# Side-chain swaps in a minibinder against a GspG-related protein

The target was the general secretion pathway GspG-related transmembrane protein from Burkholderiales.

Target sequence: MLLGALGHQLRVGLEHIRDALDAYKRAVDTGEIQSPGTLSGYPPTLATLVNGVPSARDPDHHRLYFLRAIPRDPFAPASQTAEQTWAPRSYRSSAEAPQPGDDVYDVHSSSEEVGLDGRPYKQW

Starting minibinder: SAELHAKFIRASIKIIETAPKEELVDIFVPLRKELKKIILEEEDEESYEQLKALFKEFNDAYNERLQ

Folding the sequences together gives this model.
């Protein structure tokens, strides 16, 4: 029961982060923001999603925010900050060999634990 | 190839350096988009870093023209 609840928390956290990454990318693609720090149009860090980016269309350059807070990976050590709990995957890296890089295209858990469905959490 | 892509970026820099000022935005915007695509597709890490450095020169050339 506890393992199932933690797995659910992980799934929700991944979903929130991925939705925010997609929203950020869409905002770049439509010209609502500029992302000069990355070629891919994905943010350079997860913190960028929380800190926000000045609107390119707003004459007052009010910030657009994509995520209220970075959720924590429930399987990560308590000593890590929420952002540190996630393993980033850059746009140029593959799903089979995810690596950090110039941007954050996706994230995964660093946990070696296996979910109730038999899949390792780091593959979720 | 990375060599051909580097030559293309260098040619693009020269275009930005010499184009009539009133045409710069219309040339820069689509060219920048194409250069980003080429660089992101580069699989060799050393070539990727070389192309990124040239891309910085491309953006710098545009900004200098705006001064």
């Amino acid at each position: 029961m506890l393992l199932g609840a933690l797995g659910h928390q992980l799934r929700v956290g991944l979903e929130h982060i991925r939705d925010a990454l997609d929203a950020y990318k869409r905002a770049v693609d439509t010209g609502e923001i500029q992302s000069p720090g990355t070629l891919s149009g994905y943010p350079p860090t997860l913190a960028t999603l929380v800190n926000g980016v000045p609107s390119a269309r707003d004459p007052d350059h009010h910030r657009l925010y994509f995520l209220r807070a970075i959720p924590r990976d429930p399987f990560a050590p308590a000593s890590q900050t929420a952002e540190q709990t996630w393993a980033p995957r850059s746009y140029r890296s593959s799903a089979e060999a995810p690596q950090p890089g110039d941007d954050v295209y996706d994230v995964h858990s660093s946990s070696e634990e296996v979910g109730l469905d038999g899949r390792p959490y780091k593959q979720w | 190839s990375a060599e051909l892509h580097a030559k293309f970026i260098r040619a693009s820099i020269k275009i930005i350096e010499t184009a009539p000022k009133e045409e710069l935005v219309d040339i820069f915007v689509p060219l920048r988009k194409e250069l980003k695509k080429i660089i992101l597709e580069e699989e060799d890490e050393e070539s990727y870093e070389q192309l990124k450095a040239l891309f910085k020169e491309f953006n710098d050339a545009y900004n200098e023209r705006l001064q």

All structures and changes in binding were computational predictions, not measurements.

1. The first mutant combined L40T in the binder's helix 2, E43S in the following loop, and K52Y and F55Y in helix 3. The starting design, as the current lead, could not be placed reliably on the target, so the old residues had no assignable partners. With these swaps, the binder likely ranked below the current lead. Its placement remained uncertain, and no single swap could be blamed.

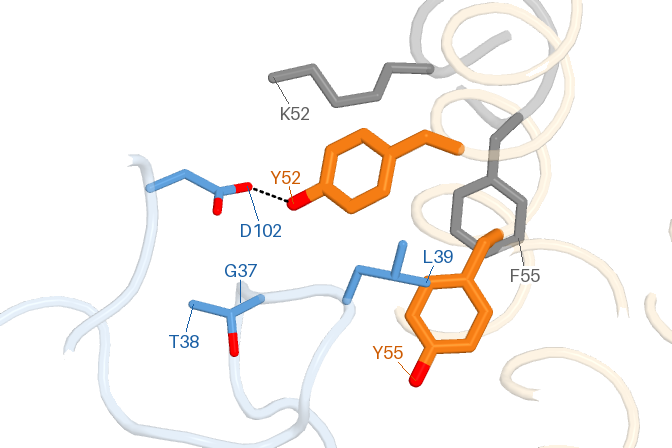
K52Y and F55Y, with old side chains in gray, new ones in orange, and target Gly37, Thr38, Leu39 and Asp102 in blue. Dashes in these pictures mark polar contacts in a single prediction; the text counts only contacts that most of the models share.

2. F55T replaced an aromatic ring in helix 3, its contacts unknown, with a small polar side chain. The prediction was for worse binding. No dependable binding position emerged, although the loss of hydrophobic surface may have mattered.

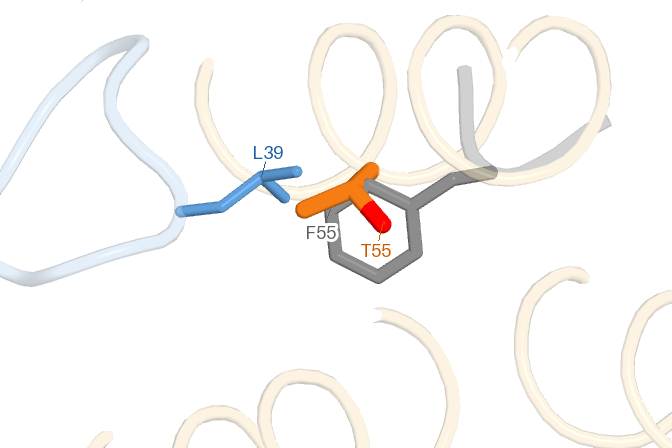
F55T beside target Leu39.

3. L40I exchanged a helix 2 leucine, also without known partners, for its isomer. Once it was introduced, the modelled interaction persisted about unaltered, and the current lead was kept. Preserving size and hydrophobicity apparently cost little, but the docking stayed unresolved.

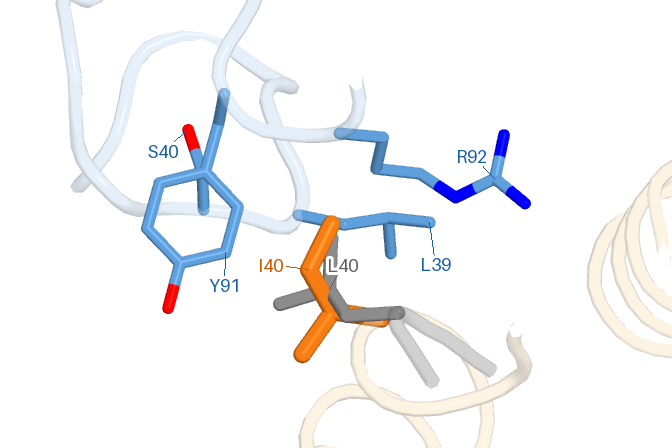
L40I with target Leu39, Ser40, Tyr91 and Arg92.

4. K36L and L40Q in helix 2, E43Q in the loop and Y48V in helix 3 removed two charges and a ring, all at sites with undefined contacts. The model indicated impaired binding. It offered no trustworthy interface to explain why.

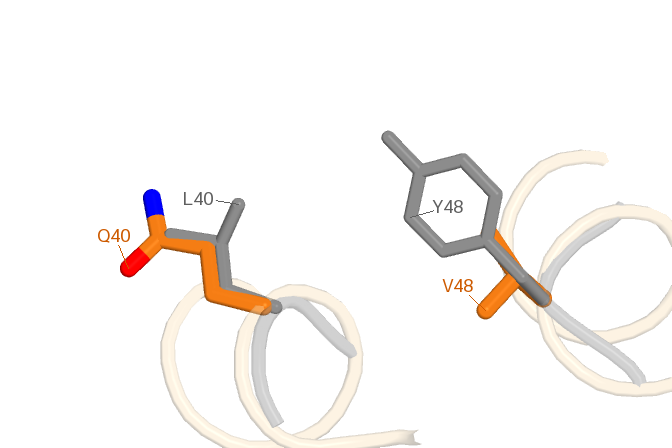
L40Q and Y48V, with the old binder laid onto the new pose and no target residue near enough to draw.

5. K52W put a bulky indole in place of a flexible helix 3 lysine whose partners were unknown. With this swap, the binder was expected to rank below the current lead. The complex was again too uncertain to separate the effect of lost charge from that of added bulk.

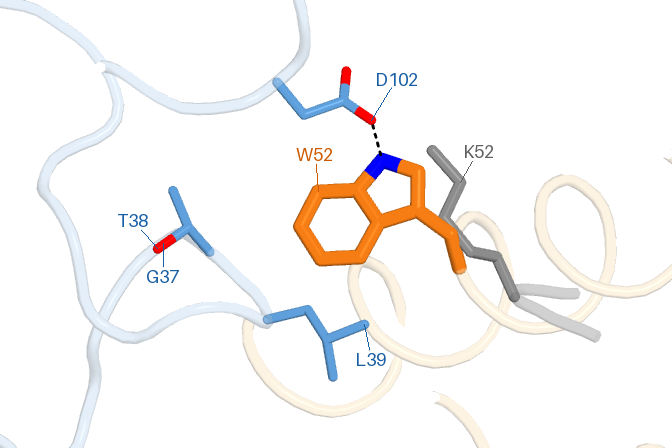
K52W with target Gly37, Thr38, Leu39 and Asp102.

6. F55V made binder position 55, still without assigned contacts, smaller while keeping it nonpolar. The computed verdict was worse binding, with no settled orientation. Since threonine and valine both fell short, the ring may have been useful, or their β-branching may have suited the helix poorly.

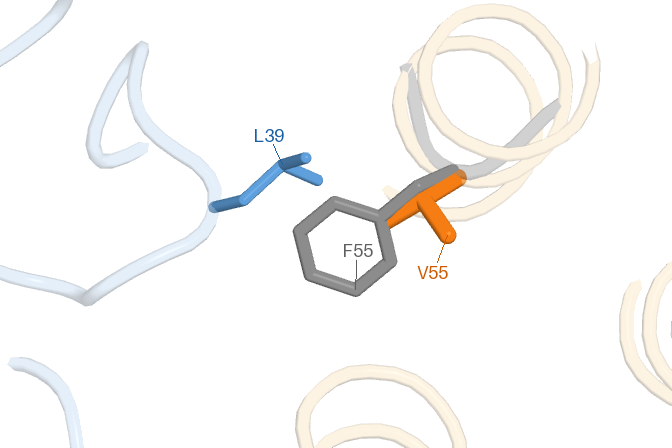
F55V near target Leu39, with the old binder laid onto the new pose.

7. I39Q replaced a hydrophobic helix 2 residue of undetermined contacts with a polar amide. Once it was introduced, the predicted interaction weakened. Lost nonpolar packing was a possible cause, but there was no reliable geometry to confirm it.

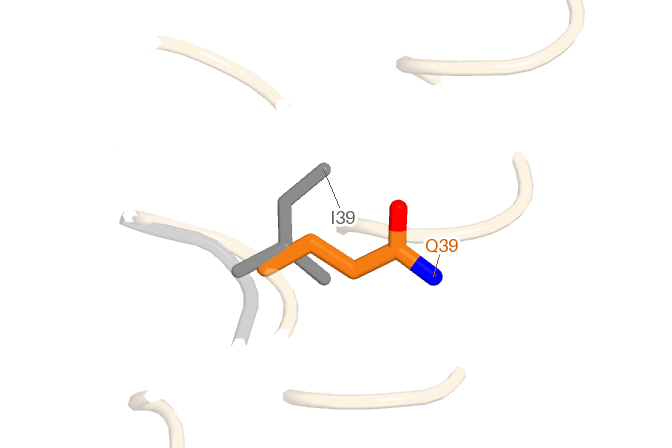
I39Q, with the old binder laid onto the new pose and no target residue within drawing range.

8. K36E and L40K altered the charges on helix 2, while L51F and A61V enlarged side chains on helix 3. None of the old residues had established partners. The model returned impaired binding, and the still ambiguous placement left this unexplained.

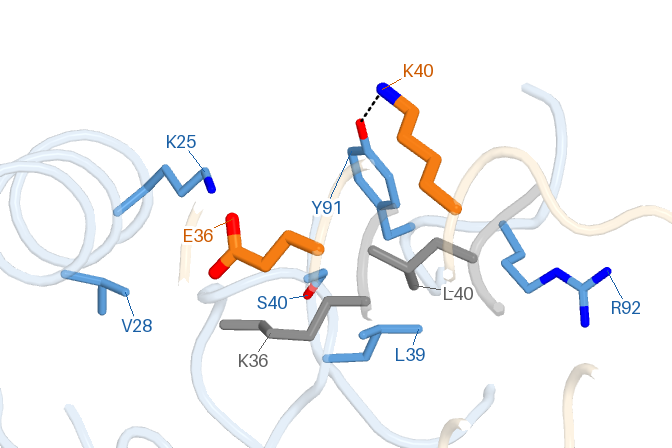
L40K and K36E with target Lys25, Val28, Leu39, Ser40, Tyr91 and Arg92.

9. K36S shortened a helix 2 lysine, its contacts likewise unknown, to serine. With this swap, the binder was predicted to rank far above the starting design, and it became the current lead. It now had a defined position, with binder Ser36 hydrogen-bonded to the backbone of target Leu39. A short hydroxyl side chain probably let the helix approach this target loop more closely than lysine had allowed.

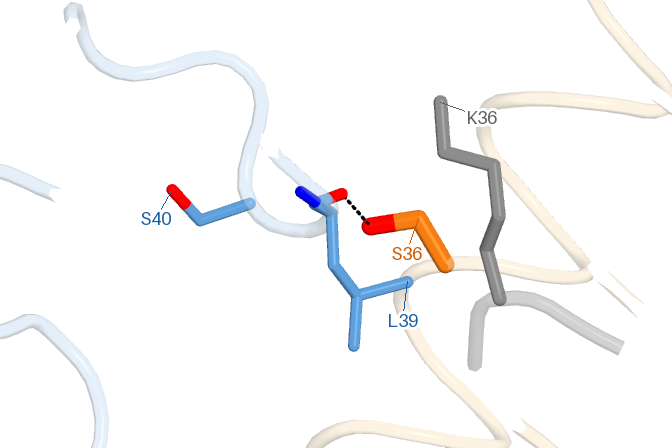
K36S with target Leu39 and Ser40.

10. R32K kept the positive charge of a helix 2 arginine that lay against target Pro36 and hydrogen-bonded to the backbone of target Thr38. The prediction was for far worse binding. Lys32 found no lasting partner, and the binder shifted. Its Tyr48 gained a hydrogen bond to target Asp102, but its Ser36 bond was lost, along with packing against target Asp29 and Gly31. Charge alone apparently could not replace arginine's flat guanidinium group.

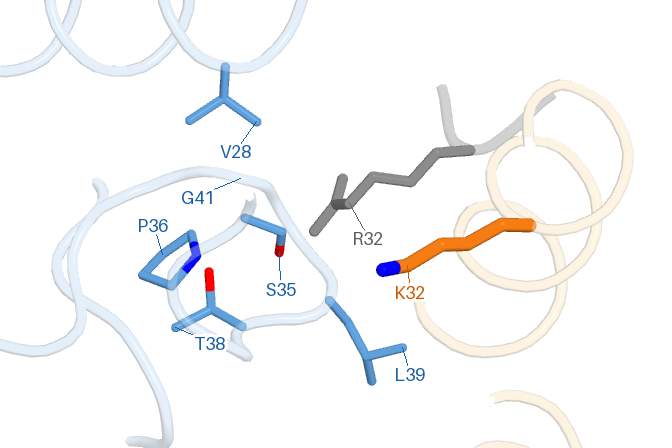
R32K with target Val28, Ser35, Pro36, Thr38, Leu39 and Gly41.

11. F28Y added a hydroxyl to a helix 2 ring that grazed target Gln34. Once it was introduced, the computed interaction weakened. The new ring brushed target Pro36, while binder Asn63 and Leu66 gained contacts with target Ser35 and Gln34, respectively. However, binder Tyr62 lost its hydrogen bond and packing with target Gln34, and binder Val29 left target Gly31. These losses may have outweighed the gains.

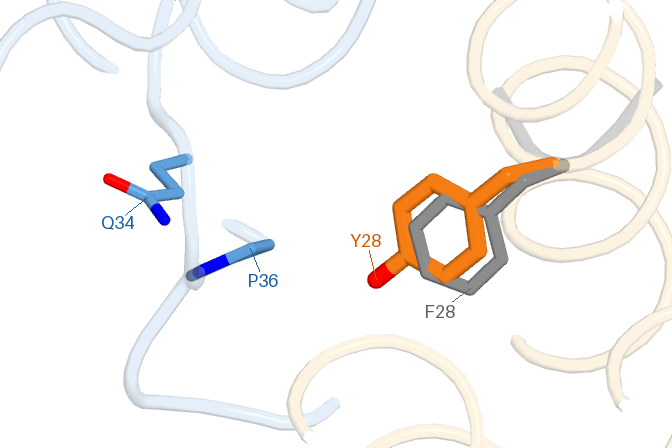
F28Y with target Gln34 and Pro36.

12. D26R reversed the charge of a helix 2 residue that made no consistent contact with the target. The model indicated essentially unaltered binding, and the swap was not retained. The arginine was equally unengaged, which probably explained the tolerance.

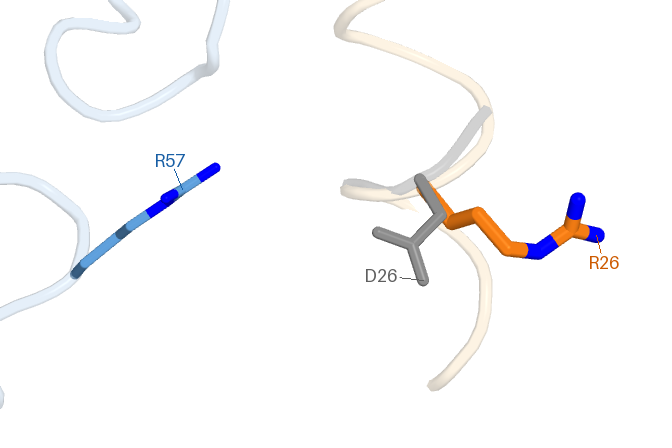
D26R near target Arg57.

13. Y48R replaced a helix 3 tyrosine that rested on target Leu39 and Arg92. With this swap, the binder likely ranked far below the current lead. The new arginine lost Leu39 and lay against target Arg92, bringing like charges together. Other contacts rearranged, including loss of the packing between binder Leu40 and target Ser40. Repulsion and poorer cover of the target's leucine were plausible causes.

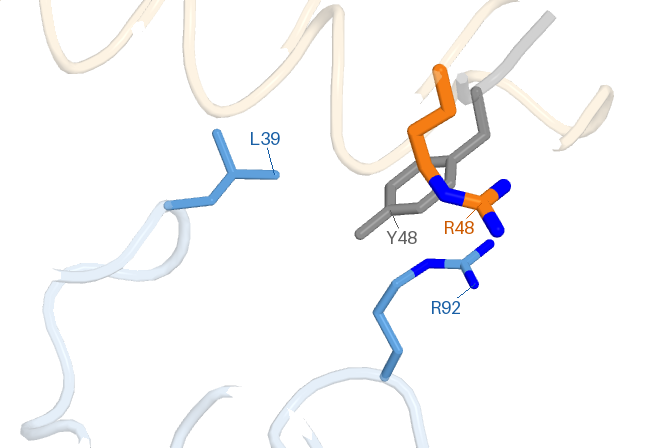
Y48R with target Leu39 and Arg92.

14. R32F put a neutral ring in place of the binder arginine that touched target Pro36 and bonded to the Thr38 backbone. The computed verdict was no appreciable difference, so the current lead stood. Phe32 lacked the hydrogen bond but nestled against target Val28, Pro36 and Gly41, and binder Phe28 also settled onto that proline. Extra packing seemed to compensate. Together with R32K, this suggested that a broad, flat group mattered more here than charge.

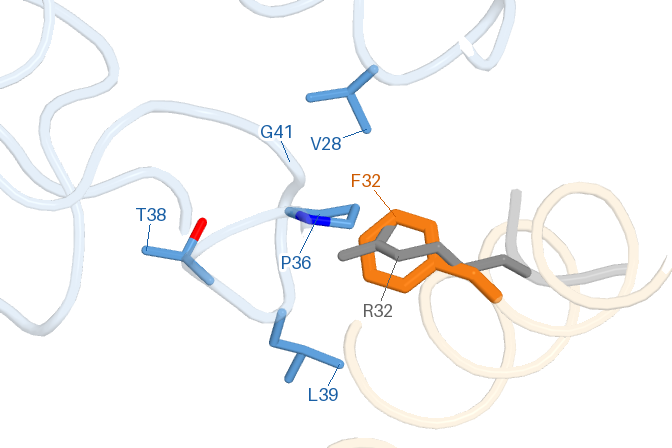
R32F with target Val28, Pro36, Thr38, Leu39 and Gly41.

15. I27L, V29R and L40M in helix 2 came with E64K in helix 3. Binder Val29 had touched target Gly31, and binder Leu40 had sat among target Leu39, Ser40, Tyr91 and Arg92; the other two had no regular partners. The model returned severely impaired binding and could no longer place the binder with confidence. Disturbing two packing sites may have been responsible, but the swaps were not tested separately.

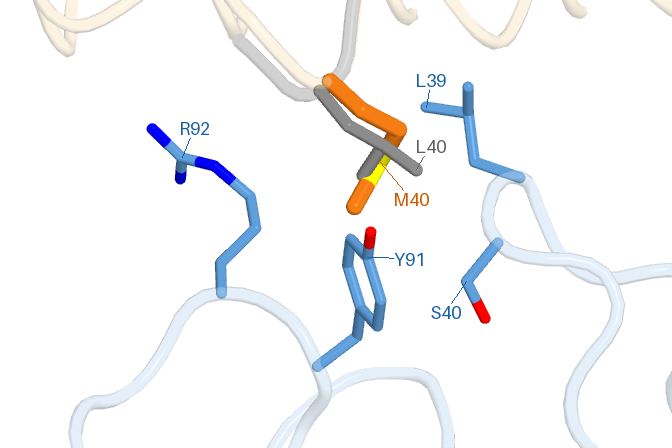
L40M with target Leu39, Ser40, Tyr91 and Arg92.

16. L40F in helix 2 came with E42R in the loop and K52R and N59S in helix 3. In the binder, Leu40 had occupied the patch just described, the Glu42 backbone had hydrogen-bonded to target Arg92, Lys52 had leaned on target Leu39, and Asn59 had lacked a stable partner. With these swaps, the binder was predicted to rank above the current lead, and it took over that role. Phe40 lay against target Leu39, Ser40 and Tyr91, while Arg42 only skimmed target Arg92. Arg52 kept the Leu39 contact and added a salt bridge to target Asp102, and Ser59 hydrogen-bonded to target Ser35 and the Gly37 backbone. Elsewhere, binder Val25 replaced Val29 against target Gly31, and binder Arg32 left target Pro36. The new polar links plausibly helped, although no swap could be credited alone.

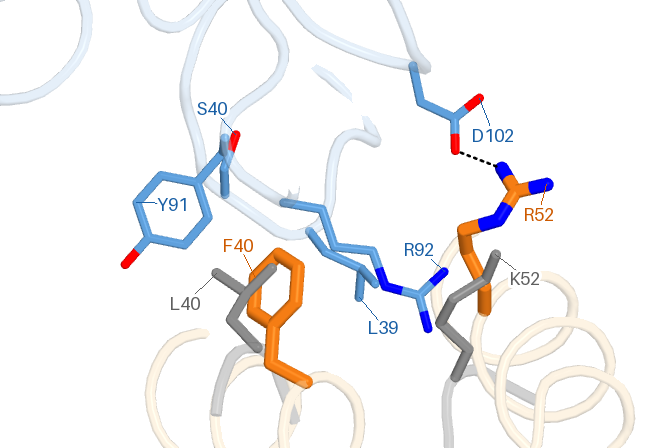
L40F and K52R with target Leu39, Ser40, Tyr91, Arg92 and Asp102.

17. D26W and I39N in helix 2 came with Y48R and F55Y in helix 3. In the current lead, Asp26 formed a salt bridge with target Arg57. Binder Ile39, Tyr48 and Phe55 all pressed on target Leu39, with the tyrosine also reaching target Arg92 and the phenylalanine target Gly37. Once the swaps were introduced, the predicted interaction weakened sharply, and the docking became uncertain. Y48R had already been damaging alone, and further polarity around the target's leucine may have compounded the loss.

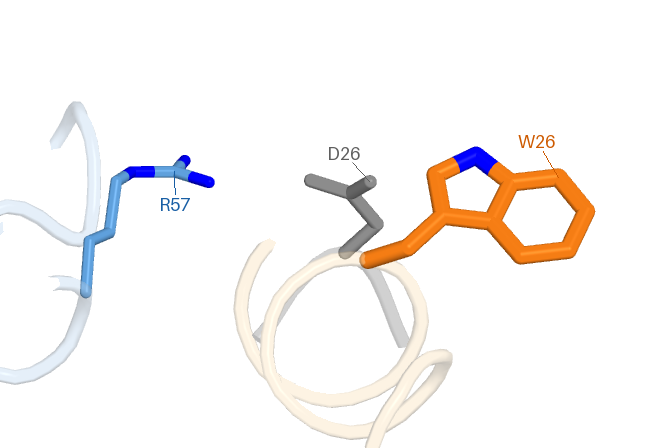
D26W near target Arg57, with the mutant laid onto the earlier design's pose.

The best design overall was mutant 16, which carried K36S, L40F, E42R, K52R and N59S. Its interface was modelled with confidence, and it was predicted to bind far better than the starting design.

Final sequence: SAELHAKFIRASIKIIETAPKEELVDIFVPLRKELSKIIFEREDEESYEQLRALFKEFSDAYNERLQ

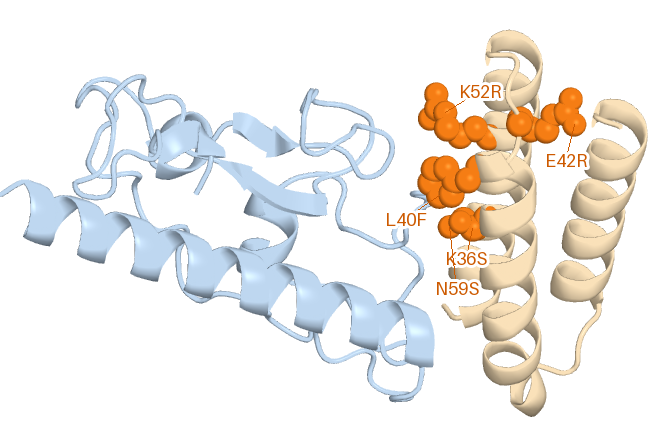
The whole final complex, with the target in pale blue, the binder in pale orange and the side chains that differ from the start as orange spheres.

The predictions favored a binder that surrounded target Leu39 with nonpolar surface, supplied by Ile39, Phe40, Tyr48, Phe55 and the stem of Arg52. They also favored small hydrogen-bonding side chains facing the backbone of that target loop: serine at binder position 36, the only swap to bring a gain alone, and, less certainly, serine at 59. Binder position 32 called for a broad, flat group, either arginine or phenylalanine.

Around this center, binder Asp26, Arg32, Glu45 and Arg52 paired with the opposite charges of target Arg57, Asp29, Arg92 and Asp102, respectively. Binder Val25 covered target Gly31 and Ala56, while binder Phe28, Tyr62, Asn63 and Leu66 lined the stretch at target Gln34 and Ser35. Most of these outer contacts were not tested individually.

The predictions argued against lysine at binder positions 32 and 36, tyrosine at 28, and especially arginine at 48, beside target Arg92. Less securely, because those complexes were poorly defined, they also disfavored a polar amide at binder position 39, tryptophan at 52 and a small β-branched residue at 55.